# Fitting a nanobody to an enamine/imine deaminase

A tyrosine sits on a helix of this enamine/imine deaminase, an aromatic ring among lysines, glutamates and leucines. That mix of charged and oily side chains is the surface facing our nanobody.

Target sequence: MRKLISSGSHLEEPIGFSRACRVGNLISVSGTAPIKDGQTAYIGDVYAQTKYCMELSMKAILEAGGEPAGIIRTRIMLTDISRWEEAAKAHGELFSTIKPACTFVEVSRFIDLAWLVETEMDCVLG

Starting nanobody: EVQLVESGGGLVQPGRSLTLSCAASGFISDSIVMGWYRQAPGKQRELVAAIIGEFTYYADSVKGRFTISRDNAKNSIYLQMNSLRPEDTALYYCARLMSDFEVGGTVWGQGTQVTVSS

Backbone model:
Amino acid sequence: MRKLISSGSHLEEPIGFSRACRVGNLISVSGTAPIKDGQTAYIGDVYAQTKYCMELSMKAILEAGGEPAGIIRTRIMLTDISRWEEAAKAHGELFSTIKPACTFVEVSRFIDLAWLVETEMDCVLG
Amino acid sequence: EVQLVESGGGLVQPGRSLTLSCAASGFISDSIVMGWYRQAPGKQRELVAAIIGEFTYYADSVKGRFTISRDNAKNSIYLQMNSLRPEDTALYYCARLMSDFEVGGTVWGQGTQVTVSS
Repeated sequence: MRKLISSGSHLEEPIGFSRACRVGNLISVSGTAPIKDGQTAYIGDVYAQTKYCMELSMKAILEAGGEPAGIIRTRIMLTDISRWEEAAKAHGELFSTIKPACTFVEVSRFIDLAWLVETEMDCVLG
Repeated sequence: EVQLVESGGGLVQPGRSLTLSCAASGFISDSIVMGWYRQAPGKQRELVAAIIGEFTYYADSVKGRFTISRDNAKNSIYLQMNSLRPEDTALYYCARLMSDFEVGGTVWGQGTQVTVSS
């Protein structure tokens, strides 16, 4: 059974995306930007933006019927890879027990220049 | 070892309110996912509310009626339950979800009974 979790964005329909998509036991969470109430949250702060994005993704996993223990993949995309340790601190605080497969990678930029990070997650239900 | 102790349950009439409390013996912080589950007789345990950093989650059946909150200074979380209905009758459990590296995965309290009937 396919289940879609909405971000609440009016752009979901014209672009054709969801915050998260579940098919059977698999949940994938879209690239998640640090947007709060239509504006970039925690401008300039890689740690806080990473934490915010991952926590928002966890909310989507709960909405899809998953649980944090089932998270098997995290991907953290940064505009400045030299700041990877700030993002890793946020990741470690959340995932030190779960220890998902993880990627840190540099990208040229995101749609909004104030976004220093986007995150992706995958979850498998047991 | 973290222990969770729920309180505030009881027998109430439909339409009334209750506040459930959960005191944790260990430190709780904004990085720890906390929630409230409930289990009615013959039903599976279900997540009704959670705090995930600055975000909250609510099951559709309780949205607009229940509010979860956290007081880090008191190592406590709360569930404000308004406009209670007979179908809210259940044993309510406080829980730490799997973001904490404590042994044993989800940490559960003993539960507090909420009964909504006339």

Every structure here, and every verdict on whether a mutation helps, hurts or preserves binding, is computed rather than measured. Each variant is built on the best design so far, the baseline, and compared with it. Numbering is sequential along each chain and follows no antibody scheme.

## 1. F55V/M98V

In CDR2, Phe55 rests on the target's Tyr52, Glu55, Leu56 and Lys59, while Met98 in CDR3 touches target Pro68. Due to F55V/M98V, the predicted interaction is reinforced.

Val55 keeps the same partners, Val98 adds target Ile98, and the nanobody's Ser31 reaches target Glu93. A compact hydrophobe may fit the helix better than a ring, though neither mutation is tested alone. Both carry forward.

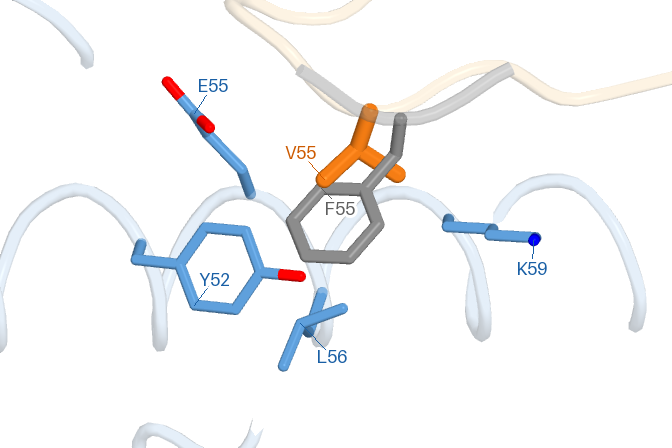
F55V, with the old side chain gray, the new one orange, and target Tyr52, Glu55, Leu56 and Lys59 blue. Here and below, any dashes link polar atoms that lie close in one sampled model; the text follows the consensus of the predictions, so the two can differ.

## 2. V33M/F101P

Val33 in CDR1 touches target Pro68, and Phe101 in CDR3 has no lasting partner. V33M/F101P is predicted to be favorable for binding.

Met33 spans the target's Met58, Leu62 and Pro68, while Pro101 meets target Thr97. Methionine's reach plausibly suits this oily patch, but proline may contribute too. The pair joins the baseline.

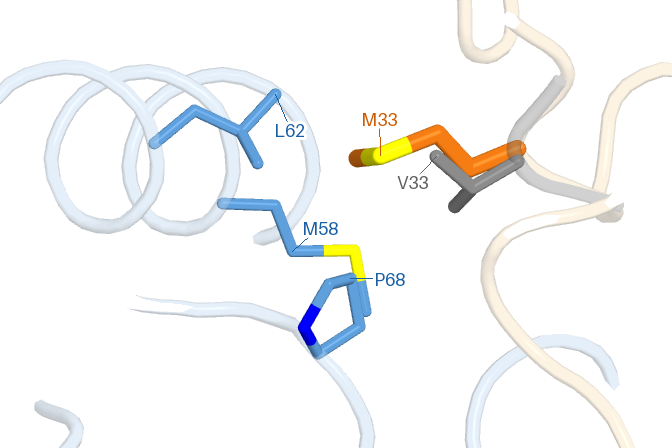
V33M beside target Met58, Leu62 and Pro68.

## 3. G53H/V55S

In CDR2, Gly53 grazes target Glu55, and Val55 lies against target Tyr52, Glu55 and Lys59. Should G53H/V55S be made, recognition is expected to deteriorate sharply.

No reliable bound structure emerges. Histidine may crowd the loop, or serine may offer too little nonpolar surface.

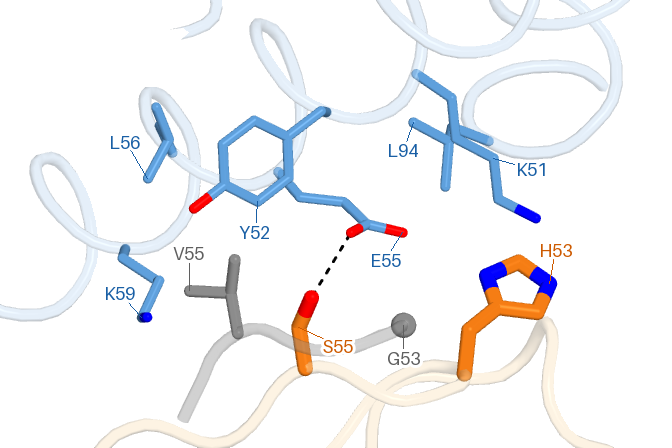
G53H/V55S near target Tyr52, Glu55, Leu56 and Lys59.

## 4. S31N

Ser31 in CDR1 leans on target Glu93. Due to S31N, the modelled interaction is undermined.

Asn31 finds no stable partner, and the nanobody's Ile52 loses target Leu94. The larger side chain may shift how this design sits, so serine stays.

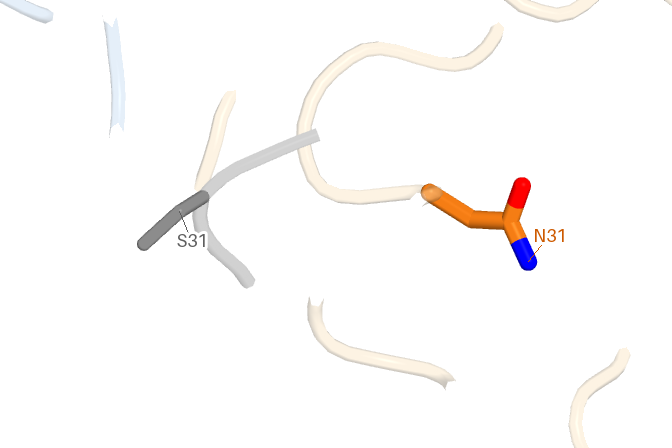
S31N, with the old nanobody laid onto the new pose and no target residue close enough to draw.

## 5. D30R/S31R

Asp30 in CDR1 skims the target's Lys51 and Glu55, while neighboring Ser31 touches target Glu93. D30R/S31R is computed to be strongly unfavorable for binding.

Arg31 forms a salt bridge with target Glu93, Arg30 holds nothing, and nanobody Ile52 trades target Leu94 for Lys59 and Leu62. These contacts do not explain so large a drop, though placing two positive charges near target Lys51 may be costly.

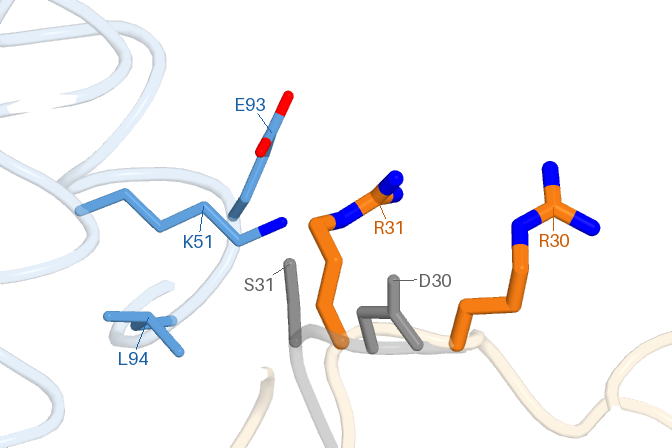
D30R/S31R with target Lys51, Glu93 and Leu94.

## 6. G53A/G105Y

Gly53 in CDR2 brushes target Glu55, and Gly105 in CDR3 makes no persistent contact. Should G53A/G105Y be made, predicted recognition will deteriorate severely.

The nanobody's placement becomes uncertain. Glycine allows backbone shapes that other residues resist, and either loop might need that freedom.

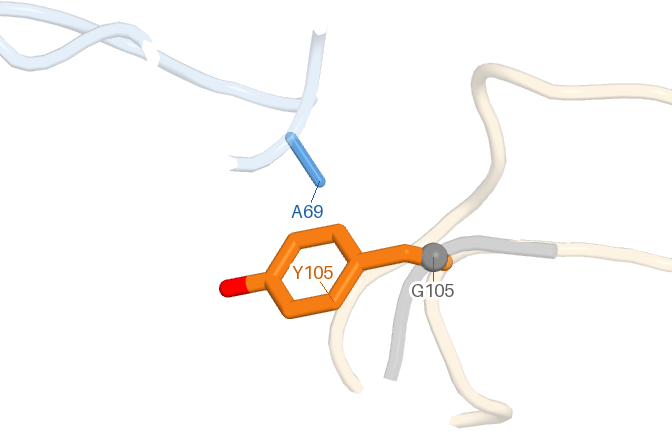
G105Y beside target Ala69.

## 7. D30K/I52Y

The nanobody's Asp30 lies at the fringe of target Lys51 and Glu55, while Ile52 in CDR2 nestles among target Glu55, Met58 and Leu94. Due to D30K/I52Y, the predicted interaction is badly undermined.

There is no trustworthy complex to inspect. Tyrosine may be too bulky for isoleucine's niche, and the charge reversal may also hurt.

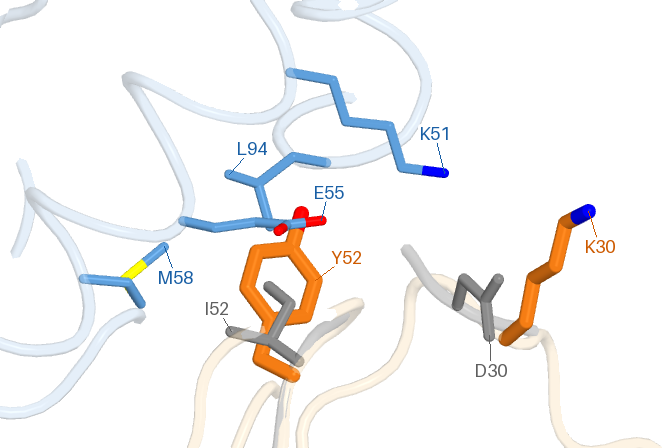
D30K/I52Y with target Lys51, Glu55, Met58 and Leu94.

## 8. Y57A

Tyr57 in CDR2 lies across the target's Leu62 and Glu63. Y57A is predicted to be favorable for binding.

Ala57 touches target Lys59 and Glu63, and nanobody Ile52 picks up target Lys59 and Leu62, although some contacts elsewhere lapse. Removing the ring may let CDR2 settle more comfortably against the helix. Ala57 enters the baseline.

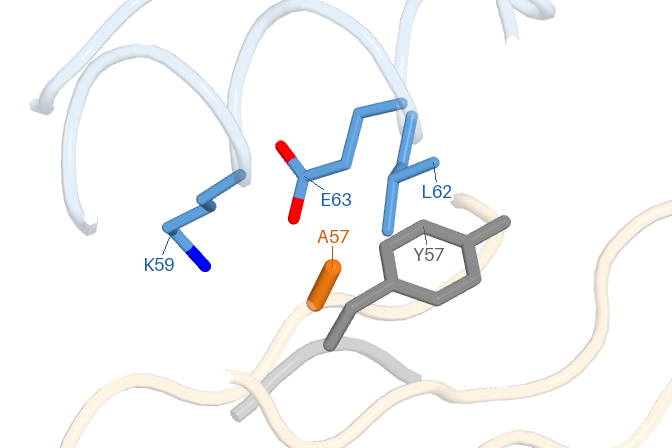
Y57A beside target Lys59, Leu62 and Glu63.

## 9. V55N

The nanobody's Val55 covers target Tyr52, Glu55, Leu56 and Lys59. Should V55N be made, recognition is expected to deteriorate.

Asn55 retains only the tyrosine, and a salt bridge from nanobody Lys63 to target Glu63 disappears. A polar amide probably makes a poor partner for leucine and the hydrocarbon stems of charged residues. Valine stays.

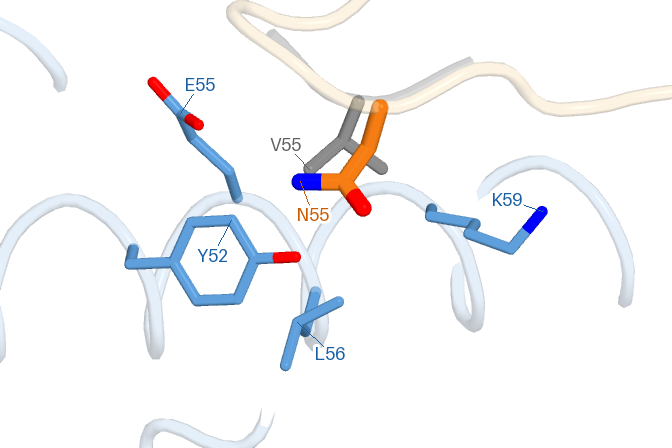
V55N with target Tyr52, Glu55, Leu56 and Lys59.

## 10. V55F/A57R

In CDR2, Val55 occupies the patch around target Tyr52, and Ala57 meets target Lys59 and Glu63. V55F/A57R is computed to be highly unfavorable for binding.

No convincing binding mode appears. Both mutations restore bulk where smaller residues have fared better, and arginine may also repel target Lys59.

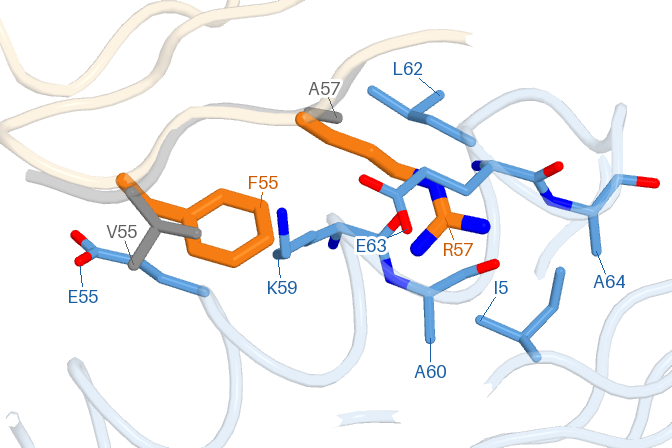
V55F/A57R laid onto the earlier design's pose, near target Glu55, Lys59, Leu62 and Glu63.

## 11. V98M/S99Y

In CDR3, Val98 only just reaches target Thr97, and Ser99 grazes target Leu94 and Thr97. Due to V98M/S99Y, the modelled interaction is reinforced.

The restored Met98 meets target Met58. Tyr99 spreads over the target's Ala69, Thr97 and Ile98, with a backbone hydrogen bond to that threonine, while nanobody Ser31 gains a hydrogen bond to target Lys51. Larger side chains seem to fill a loosely covered area, and both carry forward.

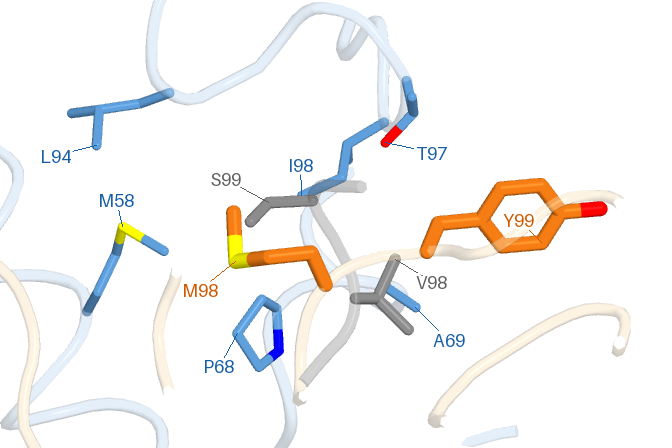
V98M/S99Y, with the old nanobody laid onto the new pose, near target Met58, Ala69, Thr97 and Ile98.

## 12. I52R/E54D

In CDR2, Ile52 contacts target Glu55 and Leu94, while Glu54 makes a salt bridge to target Lys36 and a hydrogen bond to target Tyr42. Should I52R/E54D be made, predicted recognition will deteriorate steeply.

The complex cannot be modelled with confidence. Arginine may bring charge into a partly oily niche, and aspartate may fall short of glutamate's partners.

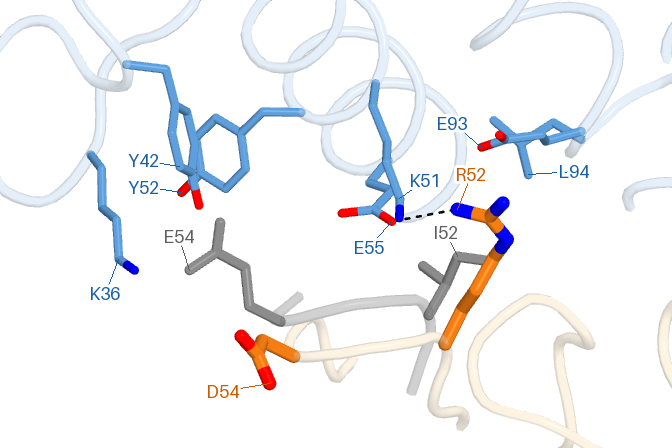
I52R/E54D with target Lys36, Tyr42, Glu55 and Leu94.

## 13. T56Y/L97Y

Thr56 in CDR2 shares a backbone hydrogen bond with target Lys59, and Leu97 in CDR3 touches target Pro68. T56Y/L97Y is predicted to be roughly neutral for binding.

Tyr97 adds target Leu62, but Tyr56 merely brushes the lysine, and nanobody Met33 gives up target Leu62 and Pro68. Gains and losses may cancel, and the baseline stands.

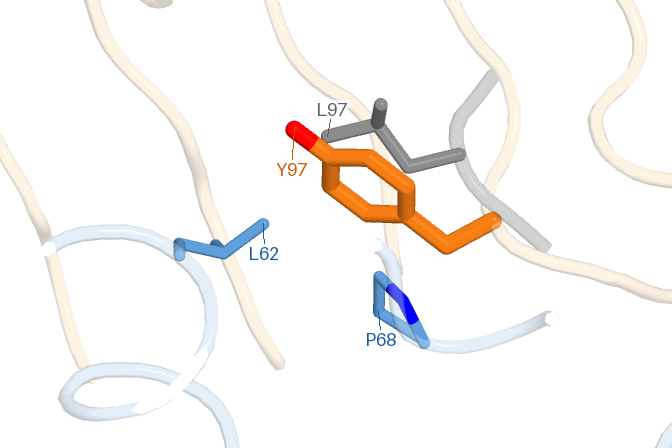
L97Y beside target Leu62 and Pro68.

## 14. V55W/Y99L

The nanobody's Val55 sits beside target Tyr52, and its Tyr99 covers target Ala69, Thr97 and Ile98. Due to V55W/Y99L, the computed interaction is greatly undermined.

Trp55 reaches the same partners as valine despite its size. Leu99 keeps the backbone hydrogen bond but loses target Ala69 and Ile98, and nanobody Ser31 also lets go. Crowding in CDR2, thinner coverage by CDR3, or both could be responsible.

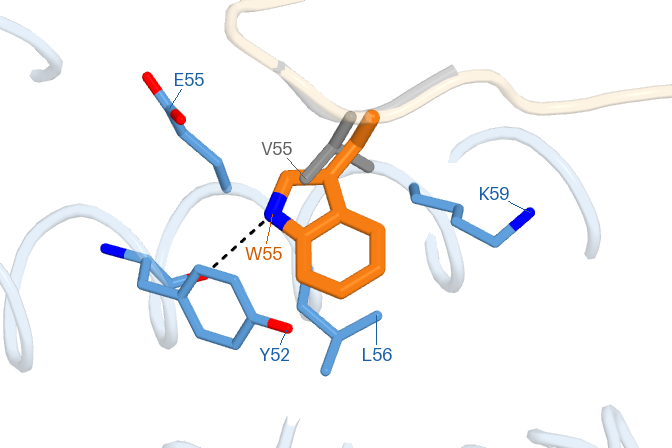
V55W with target Tyr52, Glu55, Leu56 and Lys59.

## 15. S31N/E54G

The nanobody's Ser31 engages target Lys51 and Glu93, while its Glu54 bonds with target Lys36 and Tyr42 but lies near the like-charged target Glu55. Should S31N/E54G be made, recognition is expected to continue essentially unaltered.

This time Asn31 keeps serine's contacts, while Gly54 only skims target Glu55. Relief from repulsion may offset the lost bonds. Neither mutation is kept.

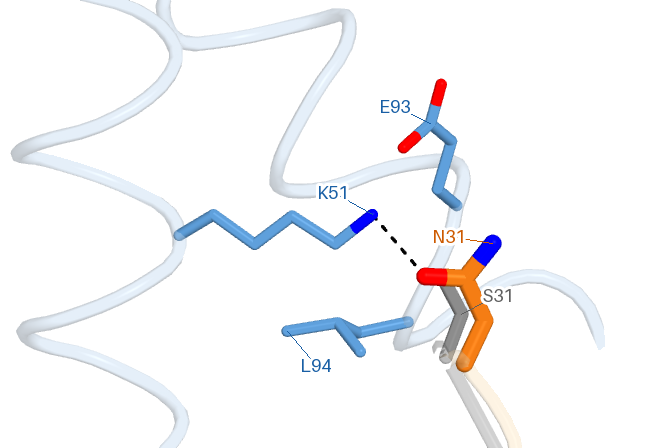
S31N near target Lys51, Glu93 and Leu94.

## What this target wants

The best design is variant 11, predicted to bind far better than the start, from which it differs by V33M/F55V/Y57A/S99Y/F101P.

Final nanobody: EVQLVESGGGLVQPGRSLTLSCAASGFISDSIMMGWYRQAPGKQRELVAAIIGEVTAYADSVKGRFTISRDNAKNSIYLQMNSLRPEDTALYYCARLMYDPEVGGTVWGQGTQVTVSS

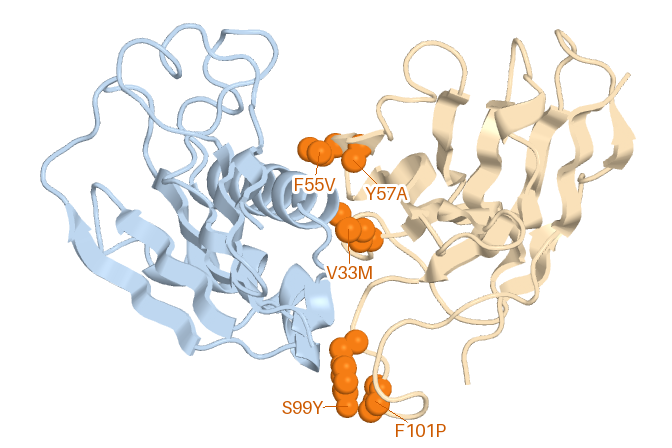
The final complex, with the target pale blue, the nanobody pale orange and side chains that differ from the start as orange spheres.

The predictions favor a compact CDR2 against the target helix: isoleucine at 52, glycine at 53, a small hydrophobe such as valine at 55, and alanine at 57. Single mutations support the last two choices, while the first two rest on paired changes.

Elsewhere they favor reach, with nanobody Met33 across target Met58, Leu62 and Pro68, nanobody Met98 on target Met58, and the ring of nanobody Tyr99 over target Ala69, Thr97 and Ile98. The nanobody's Ser31 and Glu54 supply polar contacts, though they can be replaced together at little predicted cost.

The changes to avoid are polar or bulky residues at nanobody position 55, large ones at 52 and 57, positive charge at 30 and 31, and loss of Gly53, bearing in mind that most were tried only in pairs.